# Shaping a minibinder for an Achromobacter adhesin-like protein

The target is a surface-adhesin protein E-like domain-containing protein from Achromobacter.

Target sequence: MKFQLLVVAALLGSSAHAAGWQYITPDHKAAGQFDVDRTSRYGRFATAWAKFEYATAQTLPRTGKAYDLVLTRFLFDCESGRGGVMQNRMYLRGQEQEVLAIPFDVVRSSMLNGLPAASPIQLLMNTACRRPSQAGEPQIE

Starting binder sequence: MEKKDPKLPPDMKEGQRAFVKKGNAYVANGKRLLREHGDELSEEERDRIRETITRPEGMIAFLEQVLRQ

Co-folded model of the target and the binder:
Amino acid sequence: MKFQLLVVAALLGSSAHAAGWQYITPDHKAAGQFDVDRTSRYGRFATAWAKFEYATAQTLPRTGKAYDLVLTRFLFDCESGRGGVMQNRMYLRGQEQEVLAIPFDVVRSSMLNGLPAASPIQLLMNTACRRPSQAGEPQIE
Amino acid sequence: MEKKDPKLPPDMKEGQRAFVKKGNAYVANGKRLLREHGDELSEEERDRIRETITRPEGMIAFLEQVLRQ
Repeated sequence: MKFQLLVVAALLGSSAHAAGWQYITPDHKAAGQFDVDRTSRYGRFATAWAKFEYATAQTLPRTGKAYDLVLTRFLFDCESGRGGVMQNRMYLRGQEQEVLAIPFDVVRSSMLNGLPAASPIQLLMNTACRRPSQAGEPQIE
Repeated sequence: MEKKDPKLPPDMKEGQRAFVKKGNAYVANGKRLLREHGDELSEEERDRIRETITRPEGMIAFLEQVLRQ
């Protein structure tokens, strides 16, 4: 018991860790990365950005534009444990190619689904839902 | 060491398939509302529904591509 309290205190003391992108899982088996400073809490809801990088450029299905990086914004309902996708921003070598977005009200009312237990997205939800709450709603960025 | 293109874990694919299914249902409901009750709506209300259908359709097309990888 005392050993476990010391471990918890050490982890809490390191919460001022460096900002930046890190893999969603410690073993790097998940493809995506997240940044704790790009998570936000809005009352019962939270949002989180994840980054997916492609070595080979991909092609958008409706416009034909190329991309090698996607920033995905998830919307989480911290009370029900459900989540969904609110935004995708696509880039090619740093140039924005496309922004796909669904308004917050539509996602929260119609497109949230359960998250698989012990999944990378569940870990991201837990991180975002621990953030201090701010007023308002997530706006399309 | 070269990065490999990301592959979605099976649990993320499951979540994205569920999101796509709910998105398709949302679009279908909006199209049904326009078809069955559109003449009961103002032009502004019809335009708003058309706009809200278009955004999920774009996201769904993108996610369906990702799901095939």

All structures and binding changes here come from computational prediction, with nothing measured in the lab.

## Contacts along both binder helices

The binder's D11, on helix 1, rests against target P116 and S119, while its F62, on helix 2, sits among target L60, Y67, V70, N88 and L100. Should we expect D11→T with F62→I to leave binding intact, or change it?

The prediction is a change, much for the worse. The variant cannot be placed reliably on the target. Losing a well-surrounded ring is a plausible cause, though this step cannot separate the two substitutions.

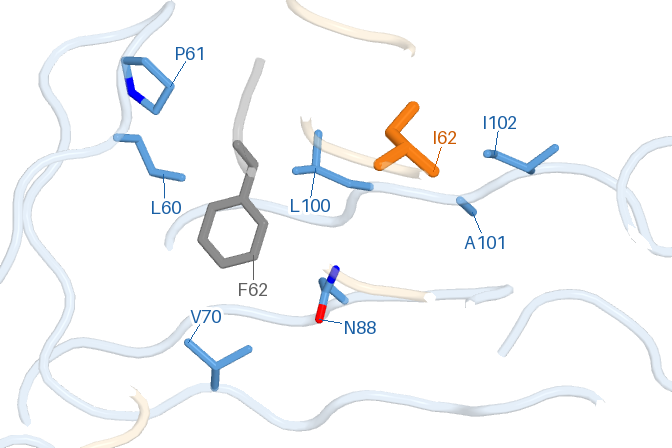
F62→I laid onto the starting pose, with the old side chain gray, the new one orange, and target residues including L60, V70 and L100 blue. Here and below, any dashes link polar atoms that lie close in one sampled model; only those that persist from model to model count as bonds in the text.

On helix 1, F19 meets target G84, V85, I102 and M111, and the binder's G23 grazes target M111. Is F19→E with G23→M a gain, a loss or neutral?

It is a large predicted loss, with no dependable binding position. A charge may be costly on this greasy patch, or methionine may crowd it.

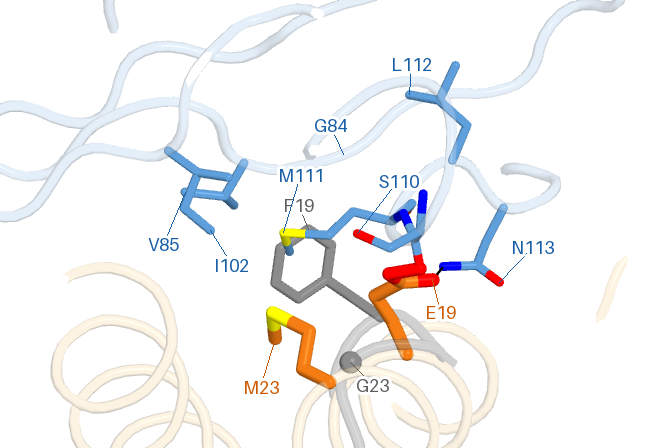
F19→E and G23→M beside target V85, I102 and M111.

The next step pairs D11→Y, beside target P116 and S119, with P56→Y, where the binder's proline touches target I102 and M111. Does this variant gain binding?

No, predicted binding falls steeply, and how the partners meet becomes uncertain. Either tyrosine could be too bulky for its site.

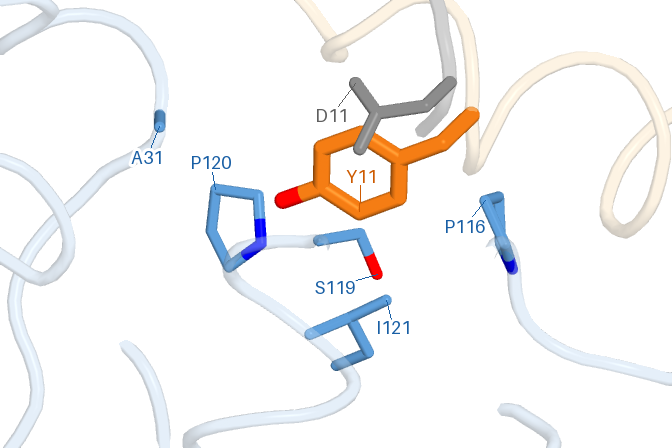
D11→Y near target P116, S119 and I121.

On helix 2, E57 brushes target R62, and the binder's Q65 hydrogen-bonds to target Y67 and the backbone of target T59. Would you expect E57→F with Q65→N to help the binder engage?

No, the pair is predicted to hinder it badly, so the starting design remains the current lead. There is no trustworthy complex to inspect, but the shorter amide may be unable to reach both partners.

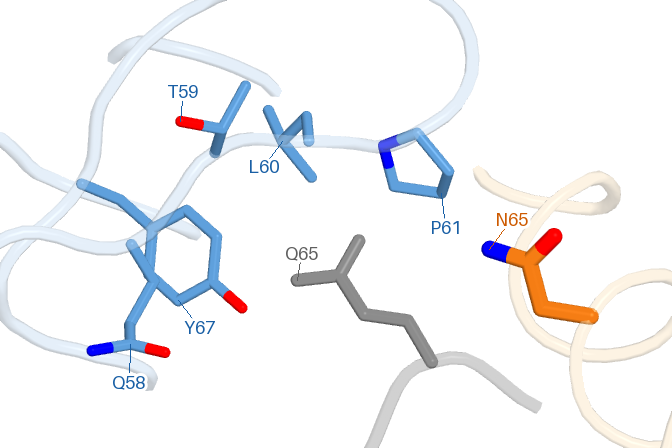
Q65→N laid onto the starting pose, near target Q58, T59 and Y67.

Suppose P56→V alone replaces the helix 2 proline lying against target I102 and M111. What happens to binding?

It is predicted to improve greatly, and this variant becomes the current lead. Valine touches the same two residues. Nearby, binder T52 now meets target V106 and binder R55 hydrogen-bonds to the backbone of target A101, although binder Y26 loses target M111. Proline lacks the backbone NH that helices use for hydrogen bonding, so valine probably lets helix 2 settle while staying small enough to fit.

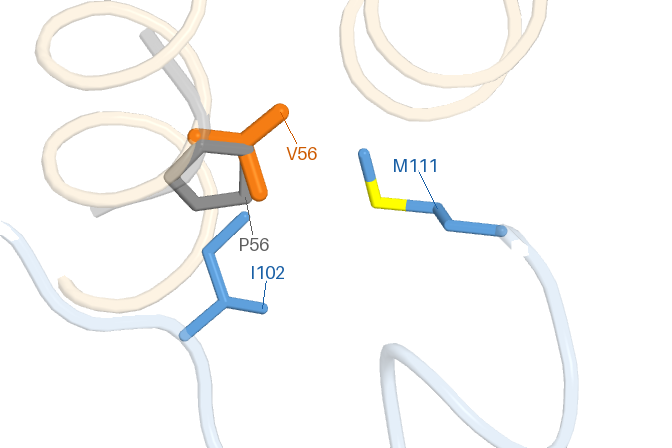
P56→V against target I102 and M111.

The binder's E2, in the opening loop, has no lasting target contact, and its G58 on helix 2 only skims target R62 and L100. E2→S with G58→N: keep or toss?

Keep, since predicted binding improves, and both join the current lead. N58 hydrogen-bonds to target R62, while binder P6 loses target E53 and Y54 and binder Q65 loses its bond to target Y67. The new hydrogen bond is the likelier explanation, but neither substitution is tested alone.

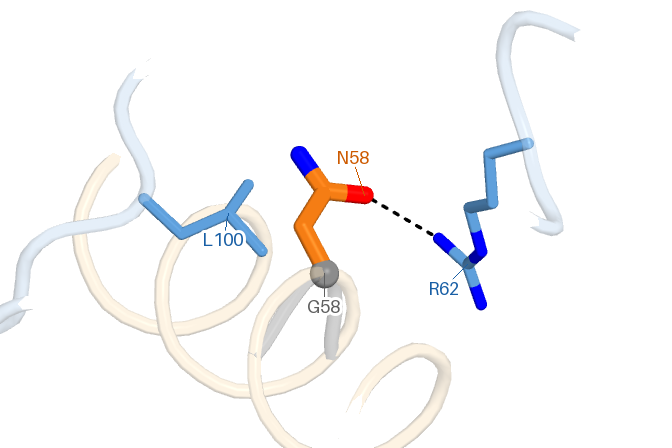
G58→N beside target R62 and L100.

## The rings at binder positions 19 and 62

Binder F19 covers target G84, V85, I102 and M111. Should F19→V leave binding intact, or change it?

It changes predicted binding sharply for the worse. Valine makes only glancing contact with target M111 and N113, and binder M12 loses target I121. In this design, a small hydrophobic group seems unable to replace the ring's reach.

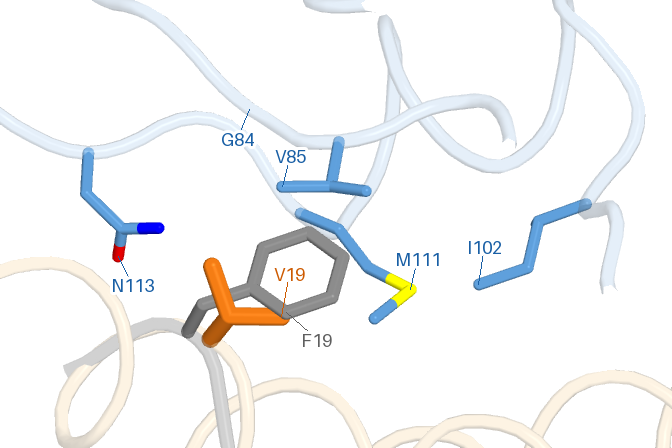
F19→V among target V85, I102, M111 and N113.

In the current lead, F62 nestles among target L60, Y67, V70, N88, M90 and L100. Binder Q65 touches target P61 and bonds to the backbone of target T59. Would you call F62→I with Q65→N a gain, a loss or neutral?

The computed result is a heavy loss. N65 finds a hydrogen bond to target Y67 but gives up glutamine's contacts, and I62 no longer reaches target Y67 or V70. Both shorter side chains may contribute.

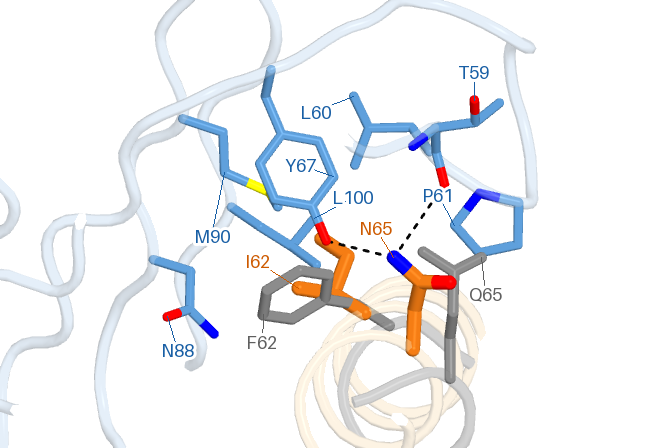
F62→I and Q65→N near target T59, L60, Y67 and L100.

With F62 still in that pocket around target L60 and V70, does F62→V on its own count as a gain?

No, predicted binding is far weaker. Valine keeps target M90 and L100 and picks up P61, but loses L60, Y67, V70 and N88. This step isolates position 62 and suggests that the pocket needs a large group to fill it.

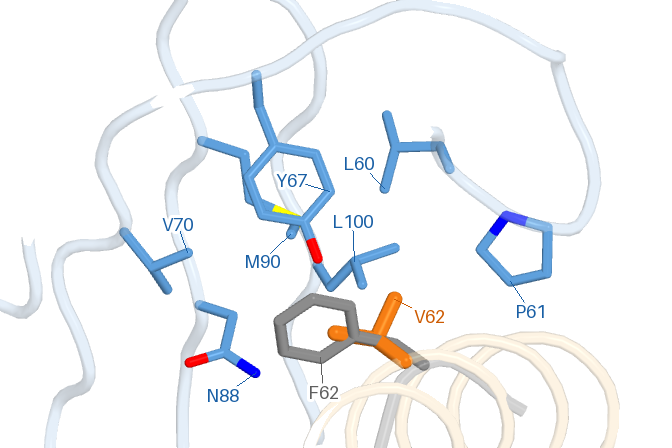
F62→V among target L60, Y67, V70, M90 and L100.

## The opening loop and helix 1

The binder's loop residue P9 leans on target A30 and A31. Would you expect P9→G to help engagement?

No, modelled engagement is about the same, and proline stays. Glycine holds no steady contact, but binder P6 regains target E53 and Y54, which may compensate.

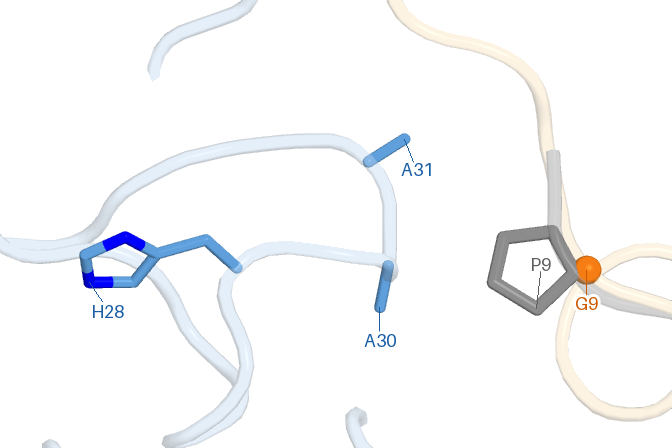
P9→G near target H28, A30 and A31.

Binder P6 touches target A30, while G15 on helix 1 just reaches target N113. What happens if P6→S and G15→F are introduced together?

Binding is predicted to improve, and both enter the current lead. S6 lies against target Y54, F15 spreads over target G83, G84, L115 and I121, and binder E14 gains target P116. The ring plausibly fills vacant space, since the target's glycines let it come close, though serine may share the credit.

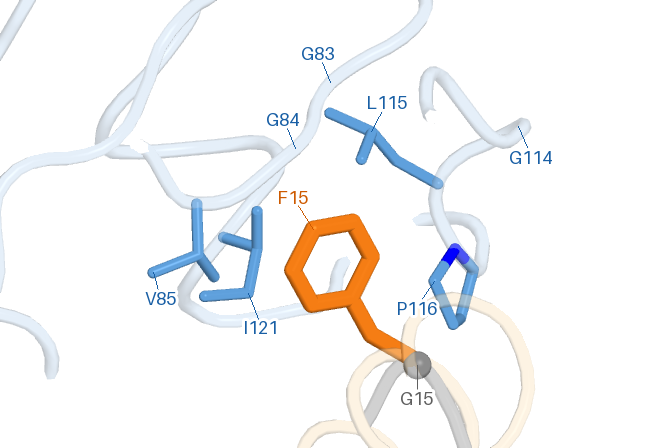
G15→F beside target G83, G84, L115 and I121.

F15→L puts a branched side chain in place of the ring covering those four target residues. Keep or toss?

Toss, because predicted binding worsens. Leucine holds target L115 and I121 but misses both glycines. As the only substitution, it supports the idea that the ring's broad face matters.

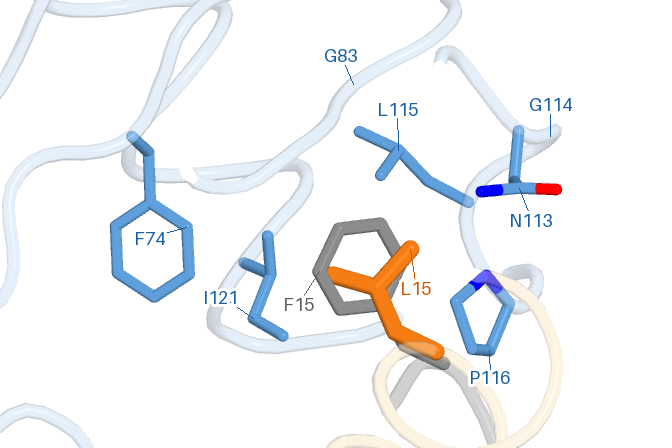
F15→L near target G83, L115 and I121.

Binder D11 still sits by target P116 and S119, and binder F19 by target G84, V85, I102 and M111. Should we expect D11→L with F19→N to leave binding intact, or change it?

Predicted binding stays roughly intact, and the current lead is unchanged. L11 keeps the same neighbors, while N19 trades the ring's contacts for a hydrogen bond to target N113, which also bonds to binder K22. The contrast with F19→V could reflect those bonds, help from L11, or support from the F15 now close by.

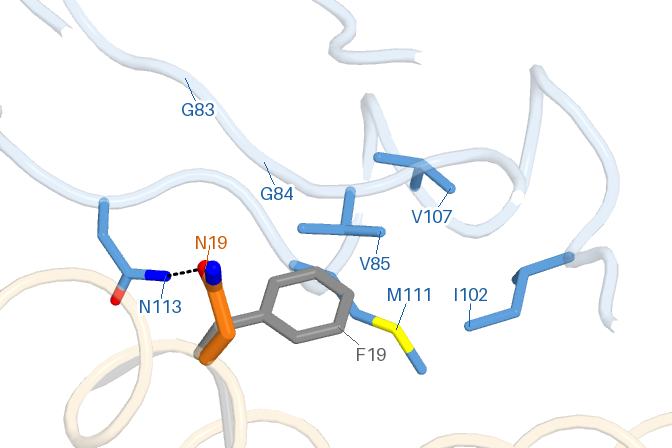
F19→N near target V85, M111 and N113.

## Helix 2 and its neighbors

Binder V56 rests against target I102 and M111. Is V56→W a gain, a loss or neutral?

It is a large computed loss. Tryptophan keeps both contacts and adds target V106, but binder F19 loses target I102 and binder Y26 loses target S110. The big ring probably displaces its neighbors, so touching more of the target need not mean fitting better.

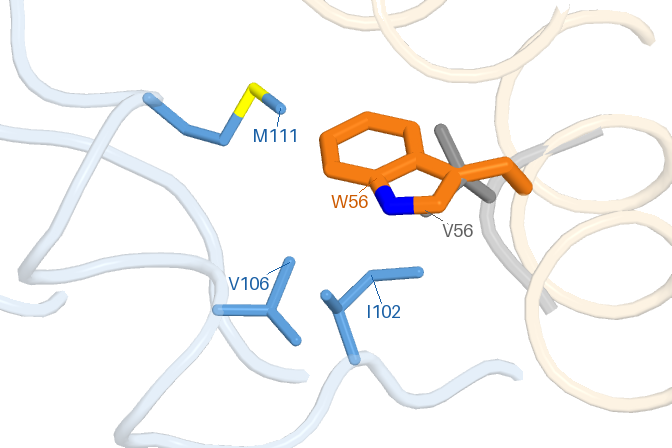
V56→W against target I102, V106 and M111.

Y26 on helix 1 meets target V106 and S110, and A61 on helix 2 meets target R62. Should Y26→T with A61→I be considered a gain?

No, the predicted effect is neutral, and neither is carried forward. T26 makes only faint contact, while I61 touches target P61 as well as R62. Both sites may be tolerant, or the effects may cancel.

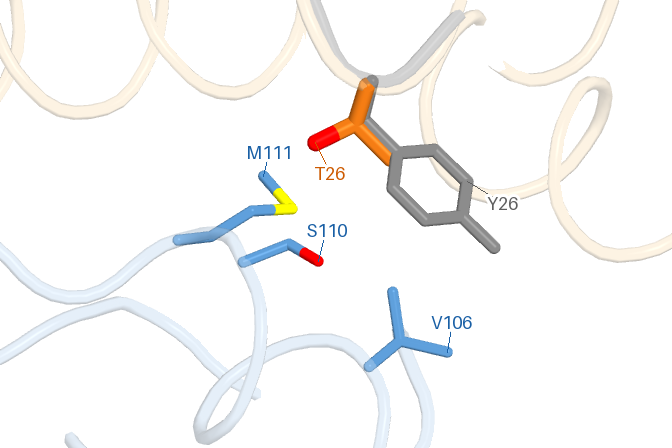
Y26→T near target V106, S110 and M111.

Binder A61 sits by target R62, and binder F62 fills the pocket lined by target L60, V70, M90 and L100. Would A61→L with F62→R help the binder engage?

No, it is predicted to hinder engagement severely, leaving no convincing bound arrangement. Burying a charge in a mostly nonpolar pocket is the likely problem, although leucine's part is unknown.

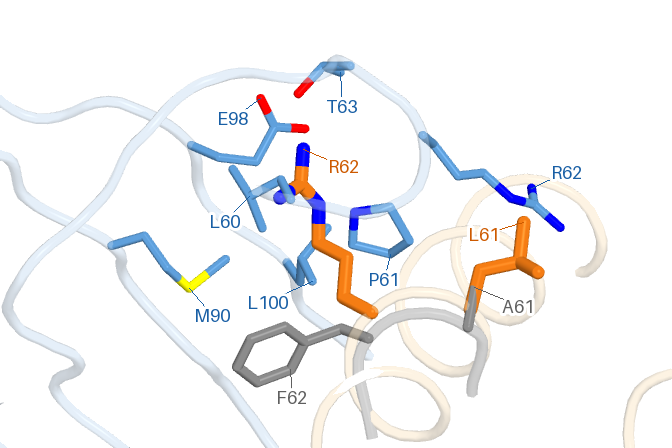
F62→R and A61→L laid onto the earlier pose, near target L60, R62, M90 and L100.

## The contact face of helix 1

Binder P9 now touches target H28 and A31, and binder F15 covers target G83, G84, L115 and I121. Suppose we make P9→V and F15→S. What happens to binding?

It is predicted to weaken. V9 shifts to target P26, S15 swaps the ring's contacts for a hydrogen bond to the backbone of target G114, and binder L8 and M12 both lose target F52. Removing the ring fits the F15→L result, but the loop change may also matter.

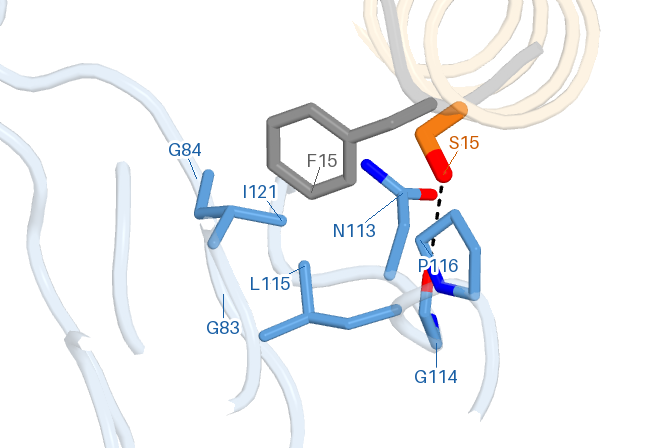
F15→S near target G83, G84, G114 and L115.

Binder M12 lies among target A31, F52, P120 and I121. M12→L: keep or toss?

Either would do, as predicted binding hardly moves, and the current lead retains methionine. Leucine touches target F52 and F74, suggesting that another hydrophobic shape can serve here.

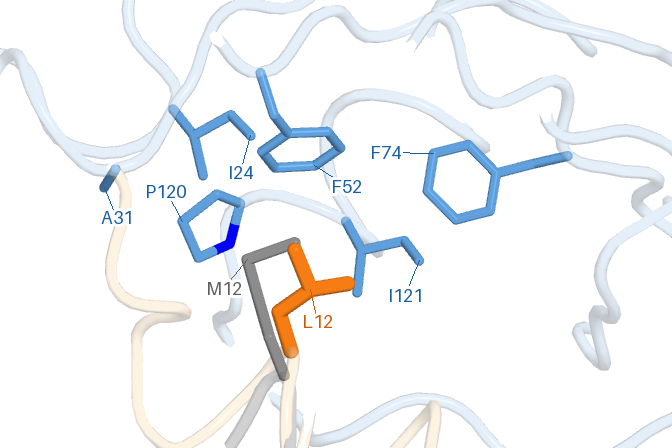
M12→L among target A31, F52, F74 and I121.

Binder A18 sits against target N113. Should A18→T leave binding intact, or change it?

It leaves predicted binding essentially intact, and alanine stays. Threonine meets the same residue, so the site seems to have room for a slightly larger group without rewarding it.

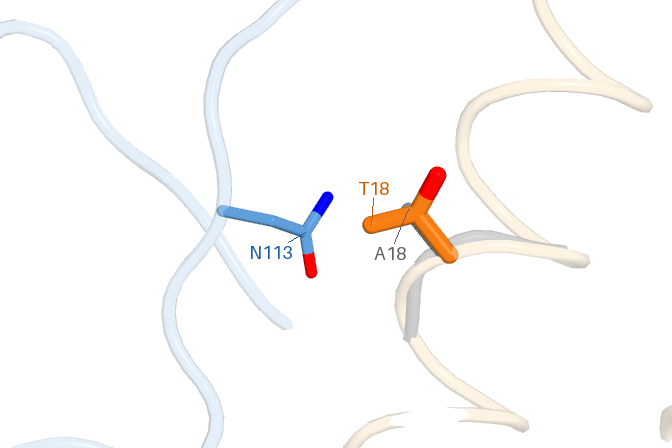
A18→T beside target N113.

## The interface as a whole

The best design in the series carries E2→S, P6→S, G15→F, P56→V and G58→N, and its predicted binding is far better than that of the start.

Final binder sequence: MSKKDSKLPPDMKEFQRAFVKKGNAYVANGKRLLREHGDELSEEERDRIRETITRVENMIAFLEQVLRQ

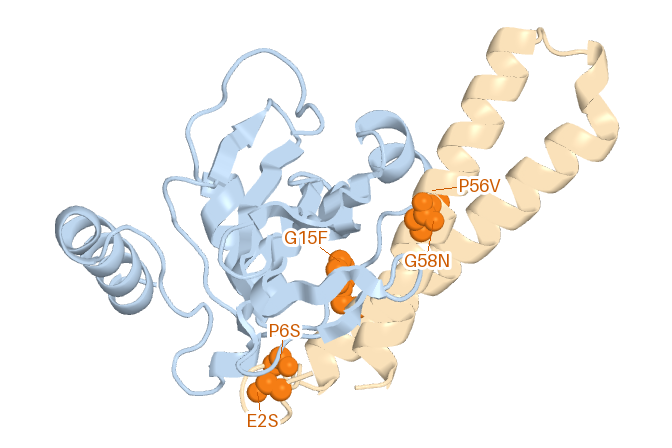
The final complex, with the target pale blue, the binder pale orange, and side chains that differ from the start as orange spheres.

The predictions favor a binder with phenylalanine on both helices. F62 fills the pocket around target L60, Y67, V70 and L100, and F15 covers target G83, G84, L115 and I121. A ring also suits binder position 19, although asparagine is tolerated there alongside L11 and F15. At binder position 56, compact valine against target I102 and M111 gives the clearest predicted gain. Binder M59 lies across target V85, L100 and I102, but no step tests it.

Around this core, the modelled complex has amides at binder positions 58, 65 and 69 bonding to target R62, the T59 backbone and Q58, respectively, though their individual value is not isolated. Binder positions 9, 12 and 18 each tolerate the single substitution tried. The predictions argue against shrinking the rings at 15 or 62, placing valine at 19, or using proline or a bulky aromatic at 56. Charges at 19 and 62 also look unfavorable, on the evidence of paired substitutions.